# Reading an antibody interface on an Ada metal-binding domain

The target is a bacterial protein containing an Ada DNA repair metal-binding domain. Its site combines an alanine-rich helix and the following loop with a neighbouring strand-and-loop surface bearing basic side chains. The binder is an antibody Fv, with heavy (HC) and light (LC) chains each numbered sequentially.

Target sequence: MDEDALYDAFLARDAAHNGTVWAGVTSTGIYCRFTCTARKPLRKNTRFFNSPEAARAAGLRACKRCDPDSA

Starting design: VH: EVQLLESGGGLVQPGGSLRLSCAASGFTFSDYLMNWVRQAPGKGLEWVSSIYPNGSKTYYADSLKGRFTISRDNSKNTLYLQMNSLRAEDTAVYYCARAQTVAFDIWGQGTLVTVSS VL: QSVLTQPPSASGTPGQRVTISCTGTSSLIGALDFLSWYQQLPGTAPKLLIYGADKRPSGVPNRFSGSKSGTSASLAISGLRSEDFADYYCGTFDPSSIRWVFGGGTRLEIK

Predicted complex (target, then binder):
């Protein structure tokens, strides 16, 4: 998966990846859906995960605004 | 002040068991992935186990072969490691660590486990 | 067993700059965006120095800095002091295997 393309989709709040890819924010320690309404982090602070499980196991916490663990 | 304080280490014979505890204070314990990391004398750091904030999922290093069980009691702000069938190679200082931002940002002082006949 | 490779030792003189490398296998390229560095002074617990490859926690002096390029990351320590004598570890999380990994550590000597 091209992470630059994913970041562009994340900035655009593109719903195409909801439920399949999650954005991890290393500066705040949270992970989000792409459609989260919060201000988007810099590219260097963003990493992508293929499951909420992987994001949590990396020590990230679910964003309370977008509730990324909801099906 | 954010703190982690391990206890329960000691001398044990091969095949024995120990239960380690880690008391957390100064932060909302139930929000964080908690971890055990060990360090054999004169050696490097080795991740042992992780447990989800709500306790629903656990992960273990392959080298443990099912001998260790991580658990937590969020009402007591305490992390545990049950170690069974101990071997000489389990001799190490065991650290409790909080994970945040894809890093272990808070560490306890460690508790020494010595497995010796 | 470590997929993160560090030199076993490094040295420098007081006031100078030293770098310590951490090289991952190609499977870890993305994980180096989240690489962390830890300082372990003799007889003490590790302490986080750098997270997210280049970010310092509150209280870490700015003479410690991190960087990455490709499969390699570096910790730079400028203005070396005698108290920088320690072991330094890189570490990260591998999301494909759901495990945390550490480098083997680098012993920094101050002459």
């Amino acid at each position: 998966m091209d992470e630059d393309a994913l970041y562009d989709a994340f900035l655009a709040r593109d719903a195409a990846h909801n439920g399949t890819v999650w954005a991890g924010v290393t500066s705040t320690g949270i992970y989000c859906r792409f459609t989260c309404t919060a201000r988007k982090p810099l590219r260097k602070n963003t990493r992508f995960f293929n499951s909420p499980e992987a994001a949590r196991a990396a020590g990230l916490r679910a964003c309370k605004r977008c509730d990324p663990d909801s099906a | 002040e954010v703190q982690l304080l391990e206890s329960g280490g000691g001398l044990v014979q091969p095949g024995g068991s120990l239960r380690l505890s880690c008391a957390a204070s100064g932060f909302t314990f139930s929000d964080y992935l908690m971890n055990w990391v060990r360090q054999a004398p004169g050696k490097g750091l080795e991740w042992v186990s992780s447990i989800y904030p709500n306790g629903s999922k656990t992960y273990y290093a392959d080298s443990l072969k099912g001998r260790f069980t991580i658990s937590r009691d969020n009402s007591k702000n305490t992390l545990y490691l049950q170690m069974n069938s101990l071997r000489a190679e389990d001799t190490a200082v065991y650290y409790c660590a909080r994970a945040q931002t894809v890093a272990f940002d808070i560490w306890g002082q460690g508790t020494l486990v010595t497995v010796s006949s | 067993q470590s997929v993160l490779t560090q030199p076993p030792s490094a040295s420098g003189t007081p006031g100078q700059r030293v770098t310590i490398s951490c090289t991952g296998t190609s499977s870890l390229i993305g994980a180096l965006d989240f690489l962390s560095w830890y300082q372990q002074l003799p007889g003490t617990a590790p302490k986080l120095l750098i997270y997210g490859a280049d970010k310092r926690p509150s209280g870490v002096p700015n003479r410690f800095s991190g960087s990455k390029s490709g499969t390699s990351a570096s910790l730079a320590i400028s203005g070396l002091r005698s108290e920088d004598f320690a072991d330094y570890y890189c570490g990260t999380f591998d999301p494909s295997s759901i495990r945390w990994v550490f480098g083997g550590g680098t012993r920094l000597e101050i002459k």

All structures and binding effects here are computed, not measured, and may be mistaken. Each mutant is built on and compared with the reference, the best design so far.

## 1. LC G30L

LC Gly30, in CDR-L1, only grazes target Arg47. Is the G30L mutant predicted to bind more tightly than the reference?

No, about as tightly. Leucine rests against target Glu3 and Arg47, and its backbone hydrogen-bonds to Arg47, but these additions bring no clear gain.

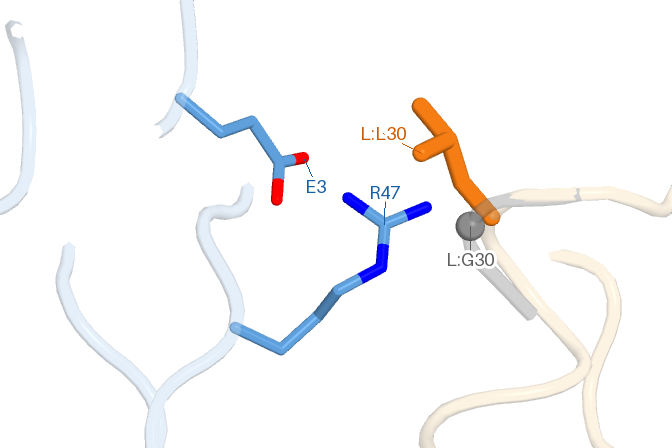
LC G30L near target Glu3 and Arg47, with the old side chain gray, the new one orange and target residues blue. Throughout, dashed lines are the polar contacts of just the one model drawn; the description keeps to bonds found in a majority of the models.

## 2. LC F93I

LC Phe93, in CDR-L3, lies against target Ala57 and Ala58. Is the F93I prediction better, worse or a tie?

Worse. The mutant cannot be placed confidently, so its contacts are unknown. Perhaps a flat ring covers these alanines better than a branched chain.

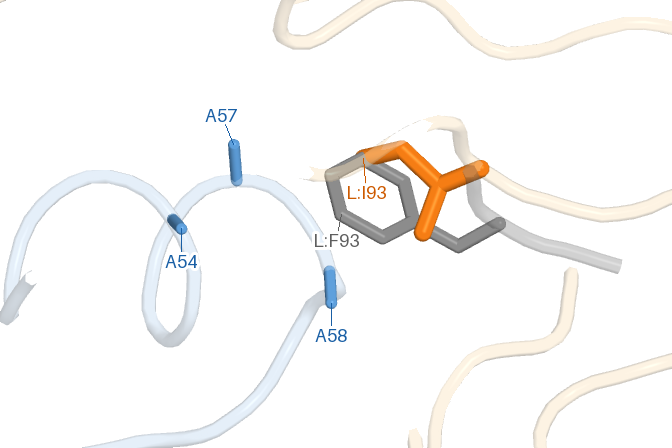
LC F93I with target Ala54, Ala57 and Ala58.

## 3. HC Y52L

HC Tyr52, in CDR-H2, hydrogen-bonds to the backbone of target Glu53 and contacts Arg56 and Ala57. Does Y52L weaken or strengthen predicted binding?

It strengthens it, and this mutant becomes the reference. Leucine keeps only the Arg56 contact, and LC Ile98 leaves target Ala54. The contacts do not explain the gain, though a smaller side chain may sit more easily against the helix.

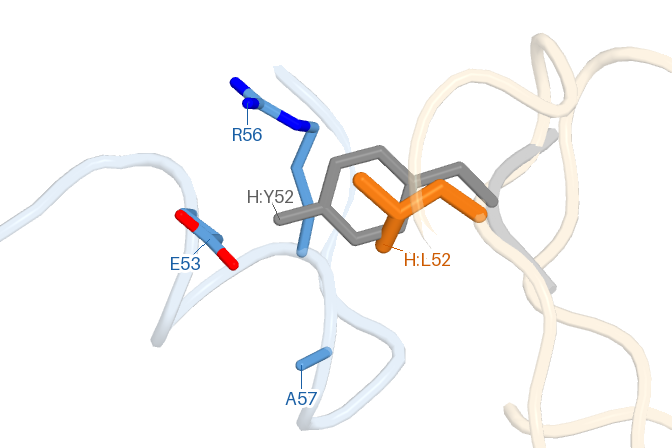
HC Y52L with target Glu53, Arg56 and Ala57.

## 4. LC F34Y

LC Phe34, in CDR-L1, touches target Thr26, Arg47 and Phe49. How does F34Y alter the modelled interaction?

Its strength is essentially unaltered. Tyrosine keeps Thr26 and Arg47 but loses Phe49, while HC Val102 loses a backbone hydrogen bond to target Ala58. The added hydroxyl finds no partner and seems merely tolerated.

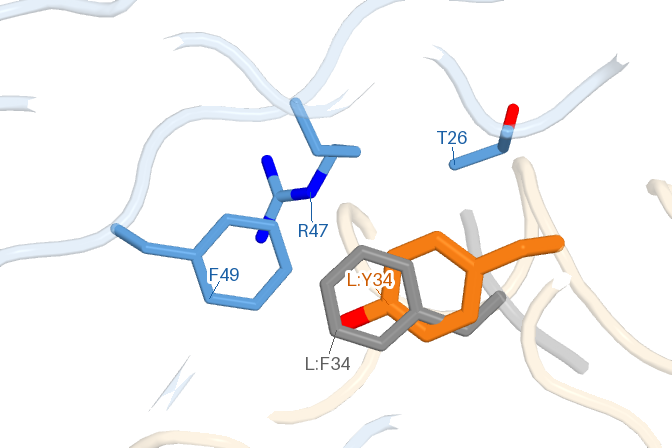
LC F34Y with target Thr26, Arg47 and Phe49.

## 5. HC T101A

HC Thr101, in CDR-H3, leans on target Thr26. Should we expect the T101A mutant to bind more tightly?

Yes, and the change is carried forward. Ala101 forms a backbone-to-backbone hydrogen bond with target Gly59. LC Ile98 regains target Ala54, while HC Tyr59 loses target Glu53. Removing threonine's branch may let the main chains meet.

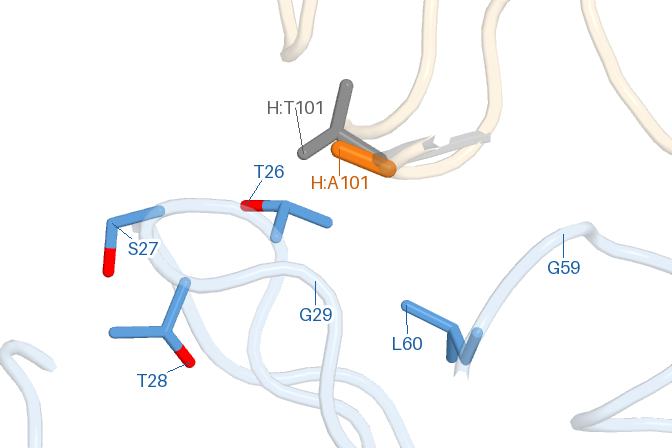
HC T101A with target Thr26, Gly59 and Leu60.

## 6. HC L33I + LC F93P

HC Leu33, in CDR-H1, contacts target Ala57 and Gly59, and LC Phe93 covers Ala57 and Ala58. Is the pair predicted to be better, worse or tied?

Far worse, with no reliable placement of the binder. Losing the Phe93 ring again is a plausible cause, but the two changes cannot be separated.

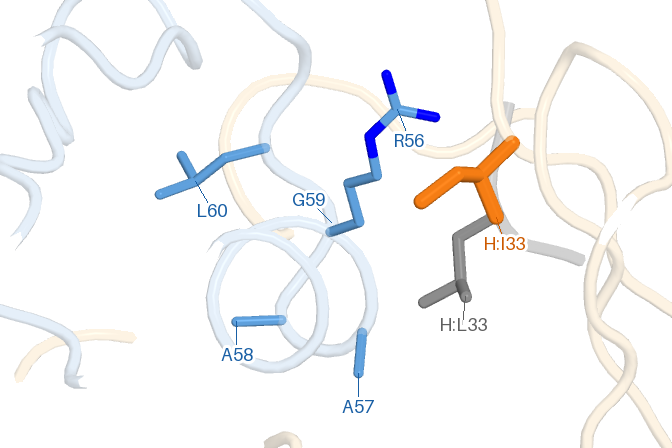
HC L33I with target Ala57 and Gly59.

## 7. LC D54Q + LC I98K

LC Asp54, in CDR-L2, forms a salt bridge with target Lys44, and LC Ile98, in CDR-L3, touches Ala54. Do these changes weaken or strengthen computed binding?

They weaken it. Gln54 hardly reaches Lys44, while Lys98 lies along Glu53, Ala54 and Ala57 without forming a salt bridge. The lost charge pair, a lysine against alanines, or both could be responsible.

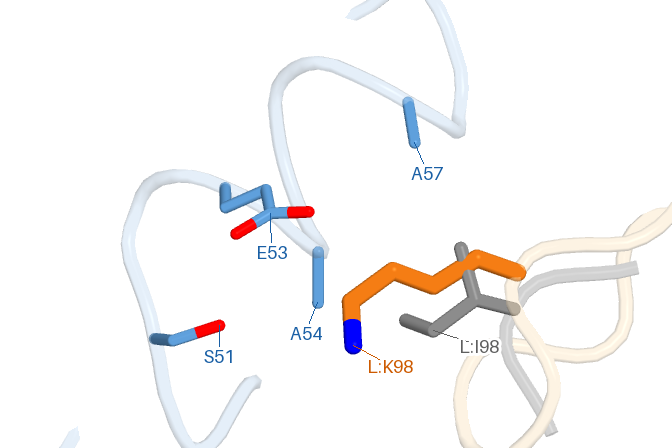
LC I98K with target Glu53, Ala54 and Ala57.

## 8. HC L33S + LC G30L

HC Leu33 sits against target Ala57 and Gly59, and LC Gly30 skims Arg47. What does this pair do to the predicted interaction?

It greatly enhances it, and both changes enter the reference. Ser33 hydrogen-bonds to the backbone of target Arg56, while Leu30 touches Glu3 and bonds through its backbone to Arg47. HC Pro53 gains target Arg56 and LC Phe93 gains Phe49, although LC Asp33 loses a salt bridge with Arg47.

A small hydroxyl group may suit the end of the helix, where backbone carbonyls are often free. The earlier G30L tie points toward serine, but that was on a different background, so the credit remains uncertain.

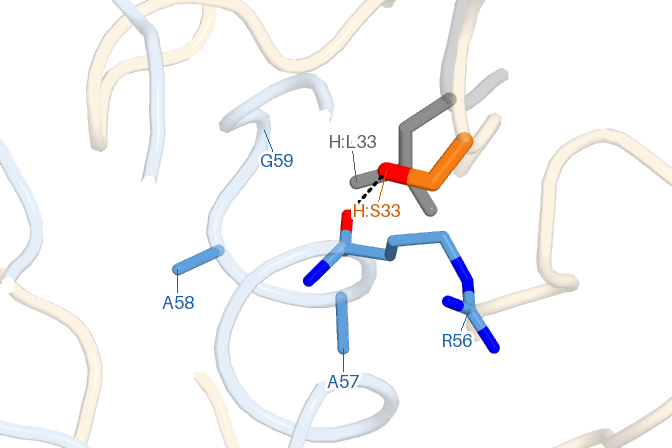
HC L33S with target Arg56, Ala57 and Gly59.

## 9. HC Y32S + LC F34R

HC Tyr32, in CDR-H1, now just brushes target Arg61, and LC Phe34 rests on Thr26 and Arg47. Is this mutant predicted to bind more tightly?

No, far less tightly. Ser32 makes no lasting contact. Arg34 hydrogen-bonds to the backbone of target Arg43 but brings positive charge close to both Arg43 and Arg47, and HC Val102 loses its packing on Ala58 and Leu60. Repulsion is a likely contributor, though neither change is isolated.

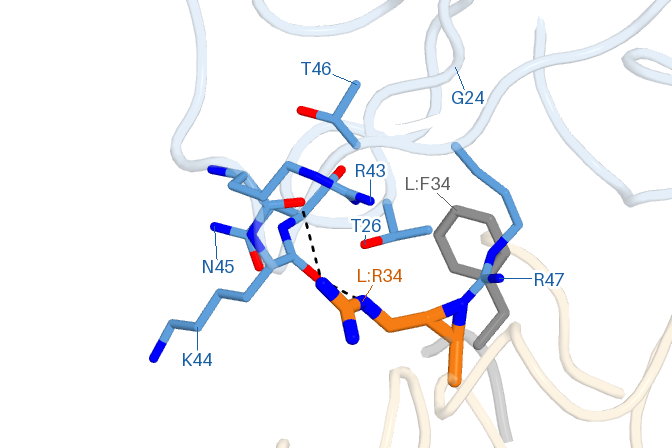
LC F34R with target Thr26, Arg43 and Arg47.

## 10. HC A99I

HC Ala99, in CDR-H3, lies at the edge of contact with target Ala57 and Gly59. Does A99I model as better, worse or a tie?

Worse. Isoleucine presses on Gly59, and HC Val102 loses target Leu60. The extra bulk probably shifts a closely fitted loop.

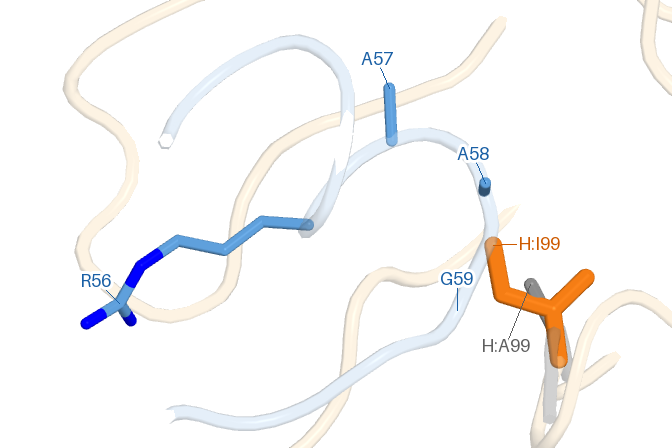
HC A99I with target Ala57 and Gly59.

## 11. HC D31S

HC Asp31, in CDR-H1, makes glancing contact with target Arg61. Is D31S expected to weaken or strengthen binding?

Neither; it holds steady. Serine is equally peripheral, suggesting that the negative charge contributes little here.

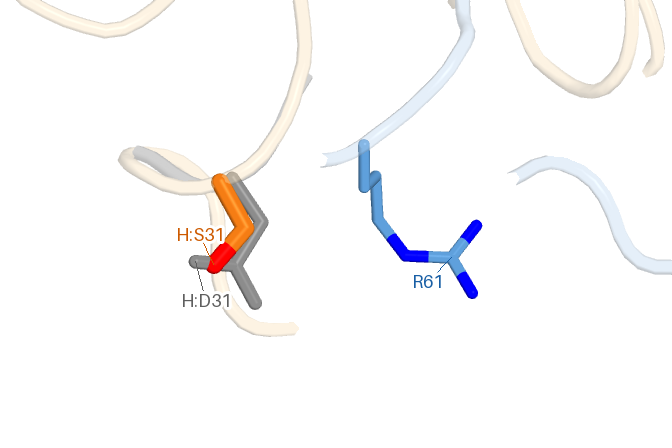
HC D31S with target Arg61.

## 12. HC Y32L + HC L52M

HC Tyr32 scarcely meets target Arg61, while HC Leu52 now contacts Glu53, Arg56 and Ala57. How do these changes affect the computed interaction?

They diminish it. Leu32 settles against Arg61, but Met52 loses Glu53, as does HC Lys57, and LC Phe93 loses target Phe49. Flexible methionine may fit the helix less well, although Y32L could also be responsible.

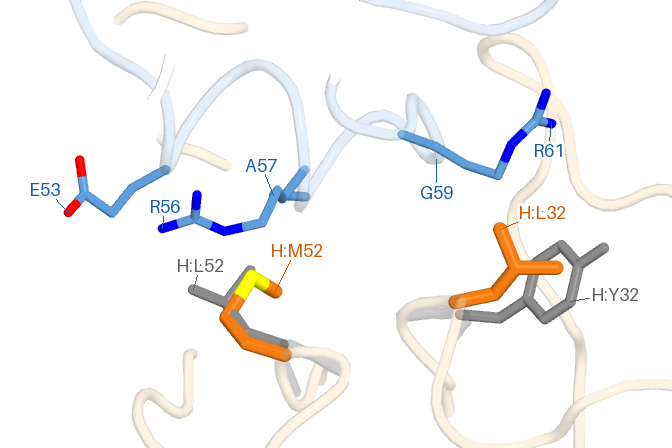
HC Y32L + HC L52M with target Glu53, Arg56, Ala57 and Arg61.

## 13. HC A101R

HC Ala101 bonds through its backbone to target Gly59. Is the A101R mutant predicted to bind more tightly?

No, about the same. Arginine keeps that bond. HC Ser33 gains a hydrogen bond to the target's Ala57 backbone, and LC Leu30 loses its bond to Arg47. Smallness is apparently unnecessary at 101: what alanine and arginine share, unlike threonine, is no branch next to the backbone.

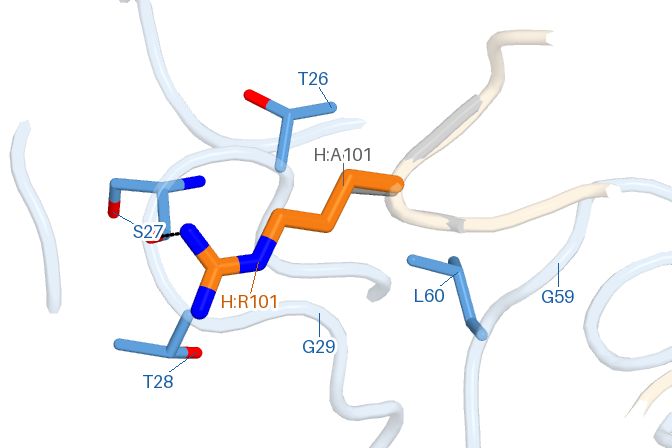
HC A101R with target Thr26, Gly59 and Leu60.

## 14. LC G52R

LC Gly52, in CDR-L2, lightly touches target Thr26. Does the G52R prediction come out better, worse or level?

Far worse. Arginine contacts target Thr26 and Ser27 and hydrogen-bonds to Asn45. However, LC Lys55 now sits near the like-charged target Lys44, and HC Val102 loses its packing on Ala58 and Leu60. The long side chain probably wedges the binder out of position.

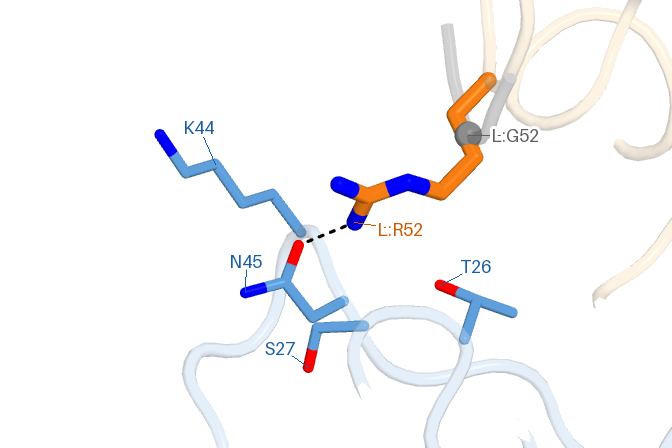
LC G52R with target Thr26, Ser27, Lys44 and Asn45.

## 15. LC F34Y + LC W100Y

LC Phe34 contacts target Thr26 and Arg47, and LC Trp100, in CDR-L3, covers Ala58. Does the pair weaken or strengthen modelled binding?

It weakens it greatly. Tyr34 keeps only Arg47, and Tyr100 shifts to Ala57, hydrogen-bonding to its backbone. Because F34Y tied on an earlier reference, suspicion falls on losing tryptophan's broad cover over Ala58, though W100Y is not tested alone.

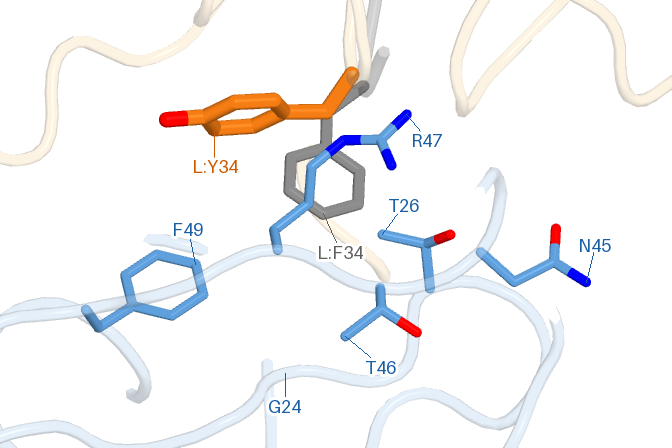
LC F34Y with target Thr26, Arg47 and Phe49.

## 16. HC V102A + LC F34M

HC Val102, in CDR-H3, packs against target Ala58 and Leu60 and shares a backbone hydrogen bond with Ala58. LC Phe34 touches Thr26 and Arg47. What happens to the predicted interaction when both change?

It stays about the same. Ala102 gives up the packing but keeps the bond, and Met34 retains Arg47, which LC Asp33 now also touches. Unless the changes offset each other, neither original side chain is essential, so lost Val102 packing in other mutants may be only a symptom of displacement.

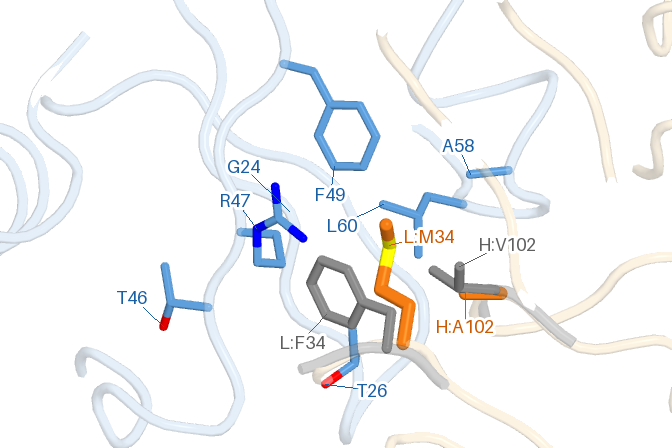
HC V102A + LC F34M with target Thr26, Arg47, Ala58 and Leu60.

## 17. HC L52F

HC Leu52 lies across target Glu53, Arg56 and Ala57. Is the L52F mutant expected to bind more tightly?

No, much less tightly. Phenylalanine touches the same residues, but HC Pro53 loses target Arg56 and LC Leu30 loses its bond to Arg47. Since leucine also outperforms tyrosine, an aromatic ring seems too bulky here.

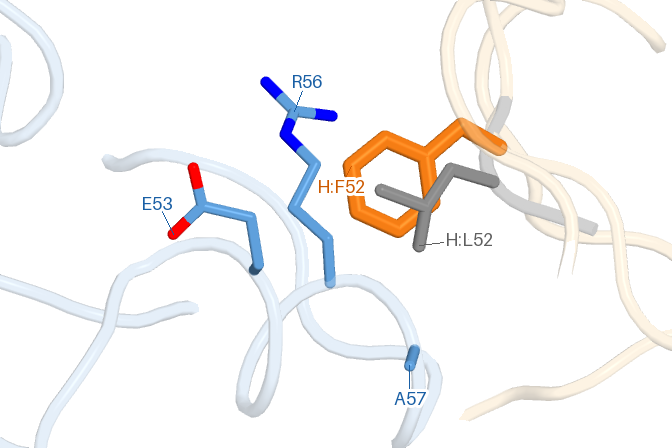
HC L52F with target Glu53, Arg56 and Ala57.

## 18. LC L30Q

LC Leu30 touches target Glu3 and bonds through its backbone to Arg47. Is L30Q computed to be better, worse or tied?

Tied, so leucine stays. Glutamine keeps both interactions, suggesting that this position cares little about side-chain polarity.

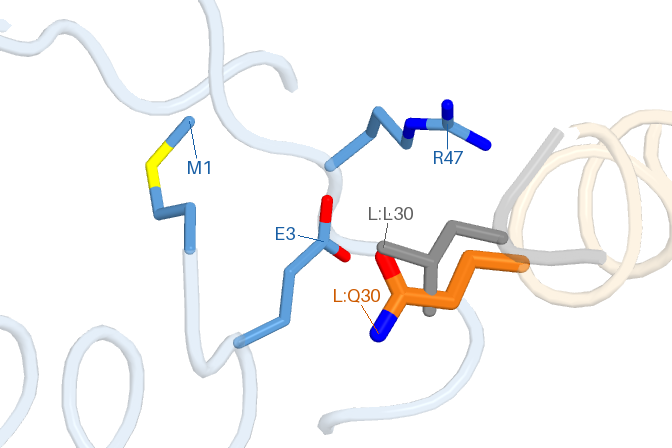
LC L30Q with target Met1, Glu3 and Arg47.

## What the target wants

The best design is mutant 8, carrying HC L33S + HC Y52L + HC T101A + LC G30L. It has a confidently modelled interface and is predicted to bind far better than the starting design.

Final design: VH: EVQLLESGGGLVQPGGSLRLSCAASGFTFSDYSMNWVRQAPGKGLEWVSSILPNGSKTYYADSLKGRFTISRDNSKNTLYLQMNSLRAEDTAVYYCARAQAVAFDIWGQGTLVTVSS VL: QSVLTQPPSASGTPGQRVTISCTGTSSLILALDFLSWYQQLPGTAPKLLIYGADKRPSGVPNRFSGSKSGTSASLAISGLRSEDFADYYCGTFDPSSIRWVFGGGTRLEIK

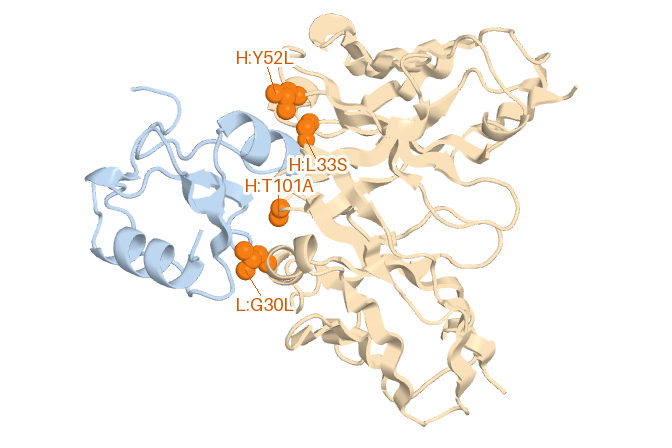
The final complex, target pale blue and binder pale orange, with side chains that differ from the start as orange spheres.

The predictions favor a close fit to the target's helix and following loop, from Glu53 to Leu60. That means leucine at HC 52, probably a small hydrogen-bonding serine at HC 33, and a small residue at HC 99. HC 101 and 102 pair their backbones with target Gly59 and Ala58, and 101 does best without a branch beside the main chain. LC Phe93, and probably LC Trp100, supply aromatic cover for the helix's alanines.

On the basic surface, the predictions favor an uncharged residue at LC 34 and glycine at LC 52, and tentatively support keeping the salt bridge from LC Asp54 to target Lys44. LC 30 and HC 31 appear tolerant. They disfavor rings at HC 52, bulk at HC 99 or LC 52, and probably positive charge near target Arg43, Lys44 and Arg47. An added contact seems to help only when the rest of the interface stays seated.